# Nanobody design review: Immunity protein 10

The target is Immunity protein 10 of a polymorphic toxin system from Pseudomonadota; the sequence may represent one domain of it.

Target sequence: MMTYDLYGVECLNLVSAKAQIEALAGILFEERDSTYHGGVYYLYGDNSSEHFVLKNNIDPYDGEPVEQEFSDYPVLLYVNATGRSLELMEILKRKAGFSLLRHEVF

The site spans a helical face, neighboring strands and loops. The binder is a 117-residue nanobody, numbered sequentially rather than by an antibody scheme. All structures and binding outcomes here are computational estimates, and none has been measured.

Starting nanobody: QVQLQESGGGLVQAGGSLRLSCKASGITFSSINTTWYRQAPGKERELVALILDSGSANTVDSVKGRFTISRDNVQNTVYLEMNNLKPEDTAVYYCNADPLRRGPDYWGQGTQVTVSS

Backbone model:
């Protein structure tokens, strides 16, 4: 069973959120820069396994939120293809500013 | 004022069943995330089950197949159905409401579940 979770982060900027997630989840992000992702973003893993994408909630084309339904969250964390969804939720929820917005099991 | 009240706990023999209820006032479960937690004596509080405002639900591996979380939007109540109970399920069970951006989590007072061998 693979889970795809979306978190909204409201109390931290992108760099601060990166540092918190690295400490809490025991991962190391790689910094990337892409117009598609709204500039600087952070990636852990790859599409073949568990992978995290941490980015600003900004569509670079028009400046509107990438996740329109969750426009109040300036920073988004995608936790993709994870087998540890509920463990991560407990860890991330205990830190202020992390809200589980979407939870999909495949 | 948000209030959560758990009920349905009690003493039950191993292999038995209970249904816990969490009834809310001042908040609507269909607009928030809800979780059941439990805390056994001498242990940290642990997650048991989750249901999002969307209705998406999940349970931790240790209770998967035995526990089911559900929601009744008309009664504004979240349930935890517990089947095939084991002594290790003995704990105080707490309902938690996460209003997302609208403030801190709300907690119920807890309901005791005791499973005898």
């Amino acid at each position: 069973m693979m889970t795809y979770d979306l978190y909204g982060v409201e109390c931290l900027n992108l760099v601060s959120a990166k540092a918190q997630i690295e400490a809490l989840a025991g991962i190391l992000f790689e910094e990337r820069d892409s117009t598609y992702h709204g500039g600087v973003y952070y990636l852990y893993g790859d599409n073949s396994s568990e992978h995290f994408v941490l980015k600003n909630n900004i569509d670079p084309y028009d400046g509107e939120p990438v996740e329109q339904e969750f426009s109040d969250y300036p920073v988004l964390l995608y936790v993709n293809a994870t087998g540890r969804s509920l463990e991560l939720m407990e860890i991330l929820k205990r830190k202020a500013g992390f809200s589980l917005l979407r939870h999909e099991v495949f | 004022q948000v209030q959560l009240q758990e009920s349905g706990g009690g003493l039950v023999q191993a292999g038995g069943s209970l249904r816990l209820s969490c009834k809310a006032s001042g908040i609507t479960f269909s607009s928030i995330n809800t979780t059941w937690y439990r805390q056994a004596p001498g242990k940290e509080r642990e997650l048991v089950a989750l249901i999002l405002d969307s209705g998406s639900a999940n349970t931790v591996d240790s209770v998967k197949g035995r526990f089911t979380i559900s929601r009744d939007n008309v009664q504004n109540t979240v349930y935890l159905e517990m089947n095939n109970l084991k002594p290790e399920d003995t704990a105080v069970y707490y309902c938690n409401a996460d209003p997302l951006r609208r403030g801190p989590d709300y907690w119920g007072q807890g309901t005791q579940v005791t499973v005898s061998s």

At the start, the binder's Tyr37, Leu47 and Leu50 cover the target's helical residues Leu86, Met89 and Glu90. CDR2 meets the strand around target His103, while CDR3 reaches target Lys93 and the loop residues Glu10, Asp72 and Tyr73. Each trial mutates the template, meaning the best binder so far, and is compared with it.

## The target's acidic loops and His103

Trial 1. Given Thr35→Ser/Leu100→Val/Arg101→Lys, the model expects greatly diminished binding. Binder Thr35 and Leu100 only graze the target, whereas Arg101 lies against target Glu10, Asp72 and Tyr73, with a salt bridge to Glu10 and a hydrogen bond to the Asp72 backbone. Lysine may not reproduce that arrangement, but the variant cannot be placed reliably and no single mutation can be blamed.

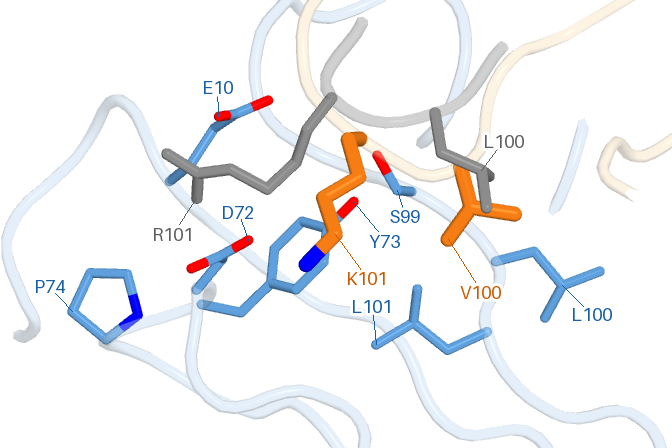
Arg101→Lys and Leu100→Val overlaid on the template's pose near target Glu10, Asp72, Tyr73 and Ser99, with old side chains gray, new ones orange and target residues blue. In every panel, a dashed line is a polar contact in that particular model; only those that persist from model to model count as bonds in the text.

Trial 2. In the presence of Asn58→Asp, predicted binding appears greatly enhanced. Both side chains rest against target His103 and hydrogen-bond to it, so the contacts alone do not explain the gain. A carboxylate of nearly the same size may be a better partner for the histidine ring. Asp58 enters the template.

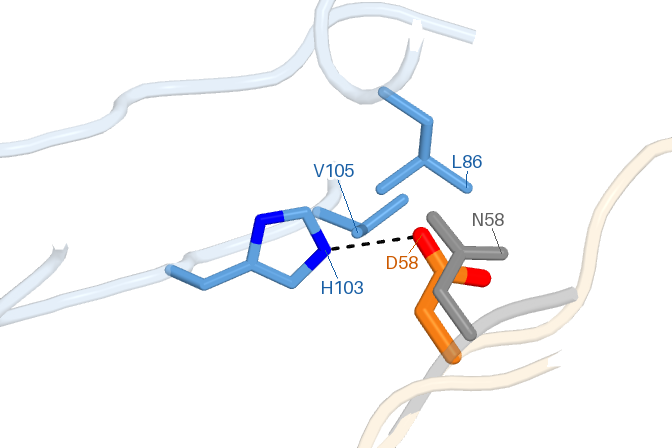
Asn58→Asp beside target Leu86, His103 and Val105.

Trial 3. The mutation modeled here is Arg101→His, and it appears to leave binding about the same. In this template, the arginine forms salt bridges with target Glu10 and Asp72. Histidine gives them up but stays against Glu10 and Tyr73 and hydrogen-bonds to the tyrosine, which may compensate. The template keeps Arg101.

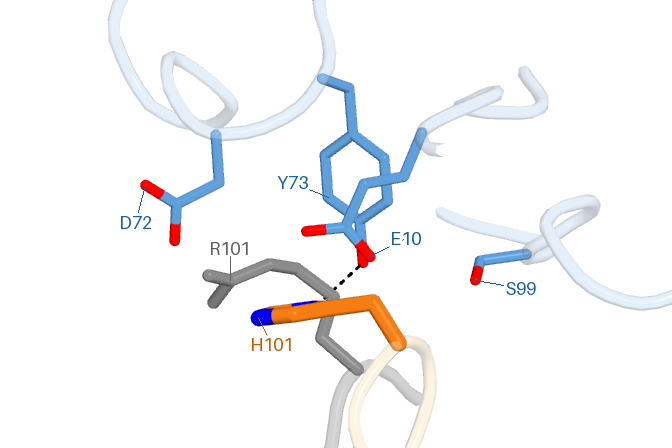
Arg101→His among target Glu10, Asp72, Tyr73 and Ser99.

## The strand at target Leu100 and the contacts around Lys93

Trial 4. The model suggests that Asn33→Ala/Leu50→Ile/Leu52→Ile leaves affinity far lower than before. In the template, CDR1 Asn33 hydrogen-bonds to the backbone of target Leu100. Binder Leu50 covers target Met89, and binder Leu52 lies across target Leu100, Arg102 and His103. No dependable complex emerges for the variant. Alanine cannot make the side-chain bond, and β-branched isoleucines may fit poorly, but these effects cannot be separated.

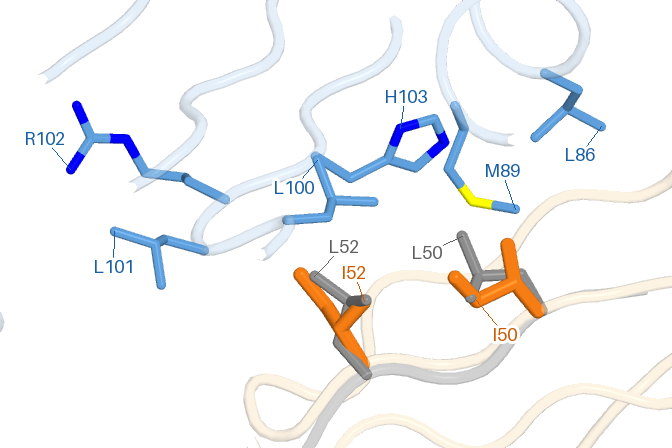
Leu52→Ile and Leu50→Ile facing target Met89, Leu100, Arg102 and His103.

Trial 5. The Ser31→Asn/Asn33→Val/Asp98→Arg variant is predicted to engage the target much less strongly than the template does. Position 31 has no lasting contact either way, and Val33 loses the bond to target Leu100. Arg98 still touches target Lys93 and bonds to its backbone, while binder Tyr37 and Leu100 also gain hydrogen bonds. However, binder Asp105 loses its salt bridge to Lys93, and Arg101 no longer packs against target Glu10. A positive charge beside the lysine may contribute to the decline.

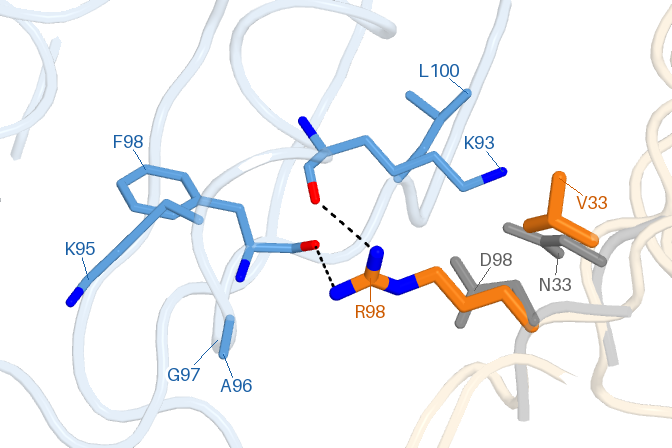
Asp98→Arg and Asn33→Val near target Lys93, Gly97, Phe98 and Leu100.

Trial 6. Given Asn33→Asp alone, the model expects sharply diminished binding. The hydrogen bond to the target Leu100 backbone disappears, plausibly because aspartate lacks asparagine's donor group. The salt bridge from binder Asp105 to target Lys93 also goes, suggesting that in this template the disturbance spreads to CDR3.

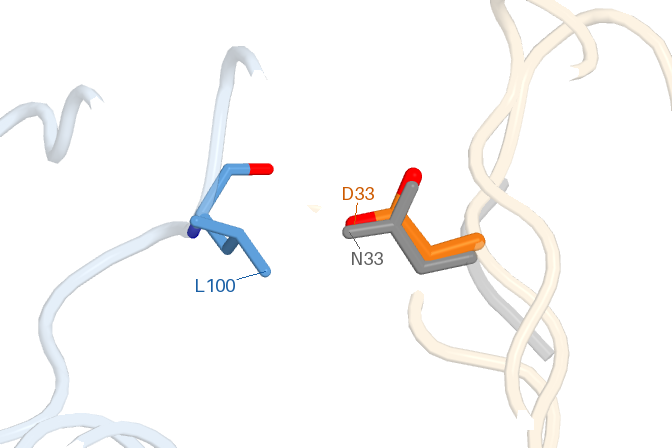
Asn33→Asp next to target Leu100.

Trial 7. With Asp58→Tyr/Asp105→Asn present, computed binding appears much weaker. The pair removes the carboxylates that serve target His103 and Lys93, and the model finds no convincing placement. Tyrosine's bulk, the lost charges or both could be responsible.

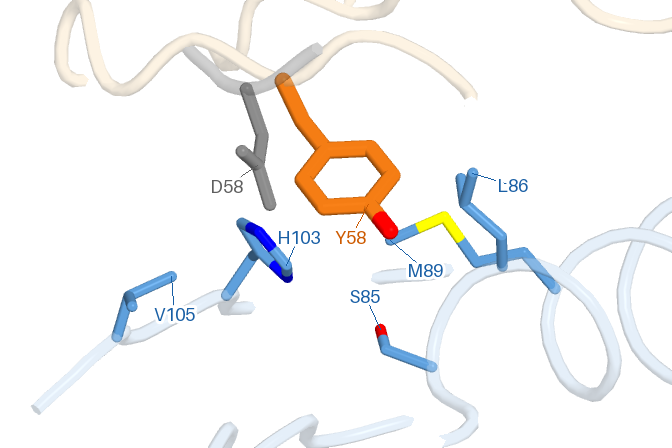
Asp58→Tyr near target Leu86, Met89, His103 and Val105.

## Along the strand from target Ser99 to His103

Trial 8. What is modeled is Thr34→Val/Leu100→Arg, and it appears to enhance binding. Position 34 in CDR1 makes no consistent contact before or after. In CDR3, the leucine only brushes target Tyr73, Ser99 and Leu100, whereas arginine settles against Ser99. A longer, polar side chain may suit this spot, although an internal effect of Val34 cannot be excluded. Both mutations are carried forward.

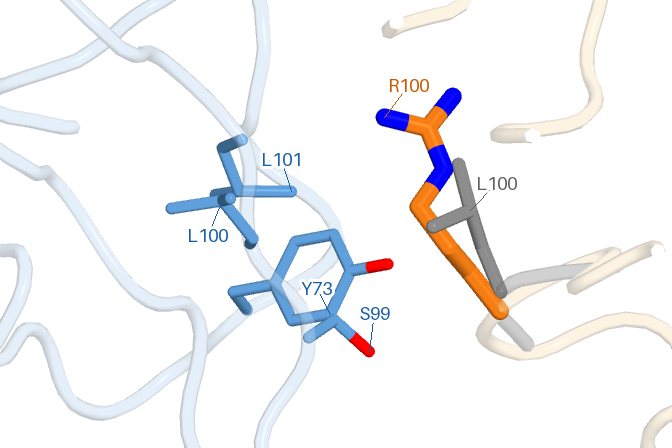
Binder Leu100→Arg beside target Tyr73, Ser99, Leu100 and Leu101.

Trial 9. The model suggests that Ala57→Ser leaves affinity roughly where it was. Either residue at this CDR2 position only skims target His103, so the added hydroxyl seems to find no partner. Ala57 stays.

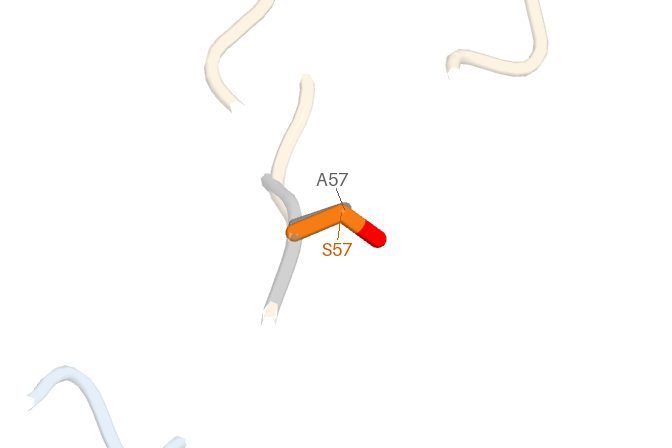
Ala57→Ser, with no target residue close enough to draw.

Trial 10. The Ser56→Thr/Asp58→Glu/Arg101→Val variant is expected to bind far less strongly than the template. Binder Ser56 normally bonds to the backbone of target His103, Asp58 engages the same residue, and Arg101 reaches the acidic loops. The variant's position is uncertain. Added branching and length could upset the CDR2 hydrogen bonds, and valine has neither the reach nor the charge of arginine.

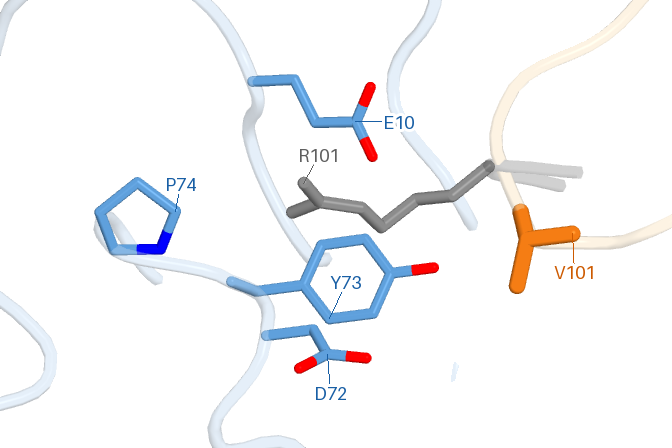
Arg101→Val overlaid on the template's pose near target Glu10, Asp72, Tyr73 and Pro74.

Trial 11. Given Phe29→Leu/Arg101→His, the model expects diminished binding. Position 29 has no stable contact in either form. His101 again bonds to target Tyr73, giving up the Glu10 salt bridge and the Asp72 backbone bond. Because histidine alone is about neutral in trial 3, the decline may reflect Leu29 or the changed template, which now has Arg100 next door.

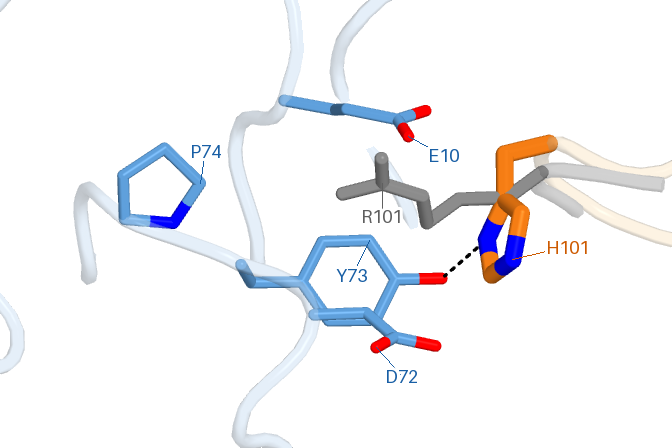
Arg101→His facing target Glu10, Asp72, Tyr73 and Pro74.

Trial 12. In the presence of Ala57→Arg, predicted binding appears essentially unaffected. Like alanine, the arginine makes only glancing contact with target His103. Together with trial 9, this suggests that the side chain points away from the interface. The template is unchanged.

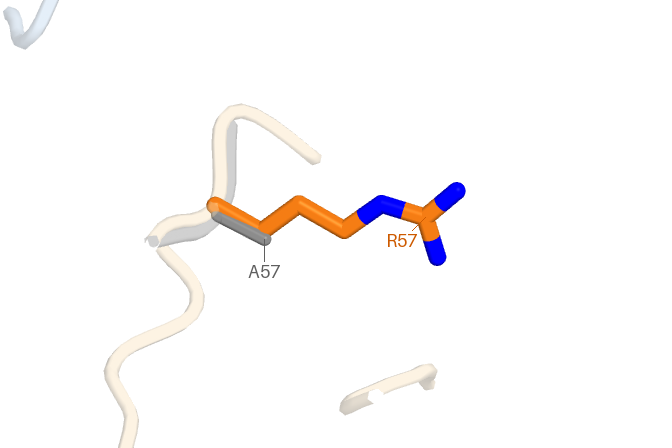
Ala57→Arg, with no target residue within drawing range.

## The hydrophobic surface around target Leu86 and Met89

Trial 13. The combination modeled is Leu50→Gln/Arg100→Trp/Asp105→Leu, and it appears to impair binding severely. It makes the residue covering target Met89 polar, puts a bulky ring where arginine meets target Ser99, and removes a charged partner of target Lys93. Each is a plausible mismatch, but there is no trustworthy structure to distinguish them.

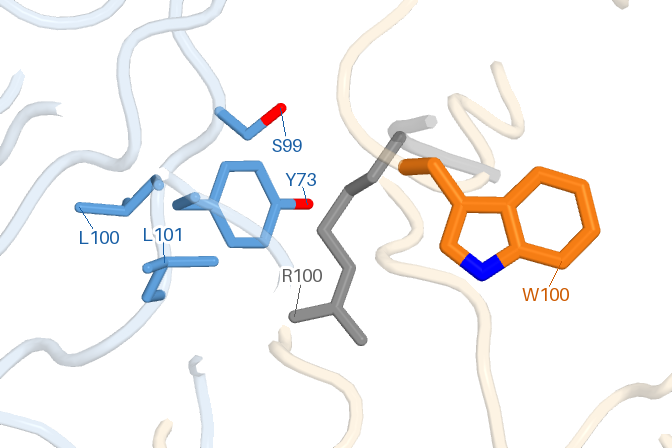
Arg100→Trp overlaid on the template's pose near target Tyr73, Ser99, Leu100 and Leu101.

Trial 14. The model suggests that Leu52→Trp/Arg100→Leu leaves affinity much lower. Tryptophan may be too large for the place binder Leu52 occupies against target Leu100, Arg102 and His103, and the reversion removes the arginine resting on target Ser99. The variant cannot be positioned with confidence. Earlier templates accommodate leucine at binder position 100, so Trp52 is the likelier cause, though it is not tested alone.

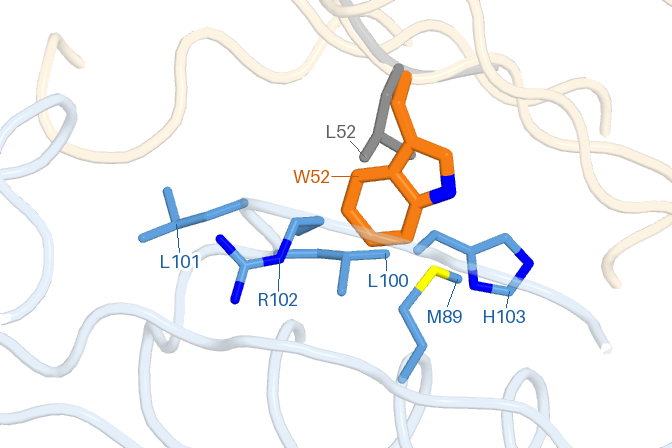
Leu52→Trp overlaid on the template's pose near target Met89, Leu100, Arg102 and His103.

Trial 15. The Asp58→Leu variant is predicted to engage the target far more weakly than the template does. Leucine touches target Leu86 and Met89 as well as His103, but loses the hydrogen bond to the histidine. In the framework, Tyr37 loses its hold on target Glu90, and Leu47 parts from Leu86. The new hydrophobic contact apparently cannot repay these losses.

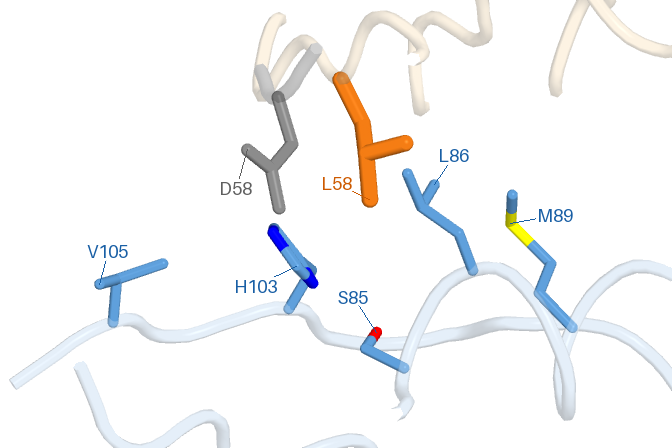
Asp58→Leu among target Leu86, Met89, His103 and Val105.

## The interface rim and the loop at target Gly97

Trial 16. Given Asn33→Asp/Asp53→Arg/Arg101→His, the model expects improved binding. Asp33 again loses the bond to the target Leu100 backbone, but binder Arg100 now bonds to that backbone. His101 leaves the acidic loops to lie against target Gly97 and Phe98, hydrogen-bonding to the Gly97 backbone and to Ser99. Binder Arg102 gains a salt bridge with target Asp72, while position 53 has no persistent contact before or after.

This CDR3 rearrangement may explain why Asp33, so costly in trial 6, is accommodated here. No single mutation can take the credit, and all three enter the template.

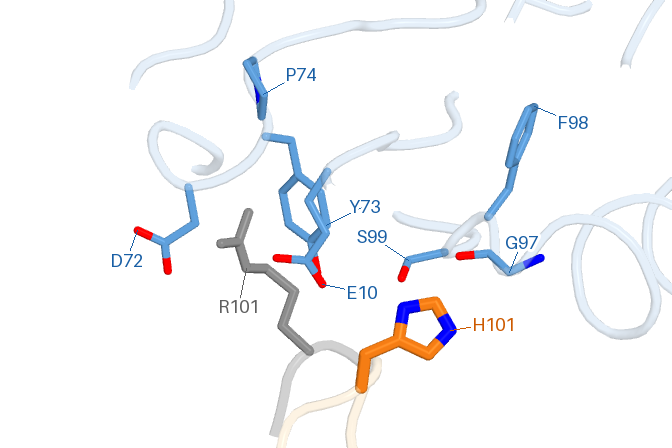
Arg101→His with target Glu10, Asp72, Tyr73, Gly97, Phe98 and Ser99.

Trial 17. With Phe29→Leu/Ala57→Ser present, modeled binding appears about the same. Position 29 still lacks a regular contact, and position 57 stays marginal to target His103. Binder His101 trades its packing against target Gly97 and Phe98 for Glu10 and Asp72, and bonds to Tyr73, suggesting that it has comparable alternative placements. Neither mutation is kept.

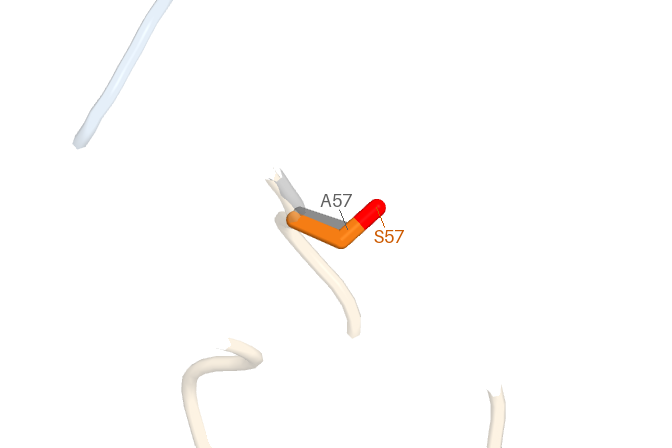
Ala57→Ser, with no target residue near enough to show.

## The whole interface

The best design comes from trial 16 and carries Asn33→Asp/Thr34→Val/Asp53→Arg/Asn58→Asp/Leu100→Arg/Arg101→His. Its predicted binding is far better than the starting nanobody's, and its interface is modeled with confidence.

Final nanobody: QVQLQESGGGLVQAGGSLRLSCKASGITFSSIDVTWYRQAPGKERELVALILRSGSADTVDSVKGRFTISRDNVQNTVYLEMNNLKPEDTAVYYCNADPRHRGPDYWGQGTQVTVSS

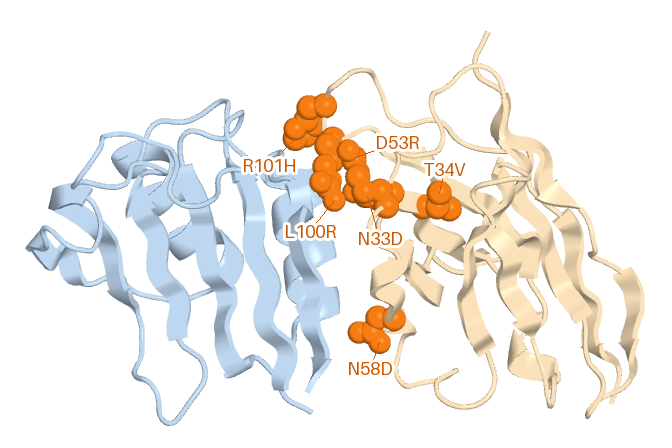
The final complex, with the target pale blue, the binder pale orange and side chains that differ from the start as orange spheres.

The predictions favor a short, acidic side chain at binder position 58, facing target His103; aspartate there is the only gain traced to a single mutation. They also favor keeping the small hydroxyl of Ser56 for the His103 backbone and leucines at 50 and 52 for target Met89 and the strand, although that evidence comes from combined mutations. Framework Tyr37 and Leu47 cover the helical face and are never varied.

In CDR3, the predictions favor an acidic partner for target Lys93, a salt bridge supplied by Asp105 at the start and Asp98 at the end. Long or polar side chains suit the region around target Ser99, as binder Arg100 and His101 illustrate, and a positive charge suits target Glu10 and Asp72, finally met by binder Arg102. Positions 33, 53 and 101 are best treated as a set, alongside Arg100.

The predictions argue against hydrophobic or bulky residues at binder position 58, reshaping the CDR2 leucines, removing acids near target Lys93, and leaving the target Leu100 backbone without a hydrogen-bond partner. Binder position 57 accepts serine or arginine, with no predicted benefit.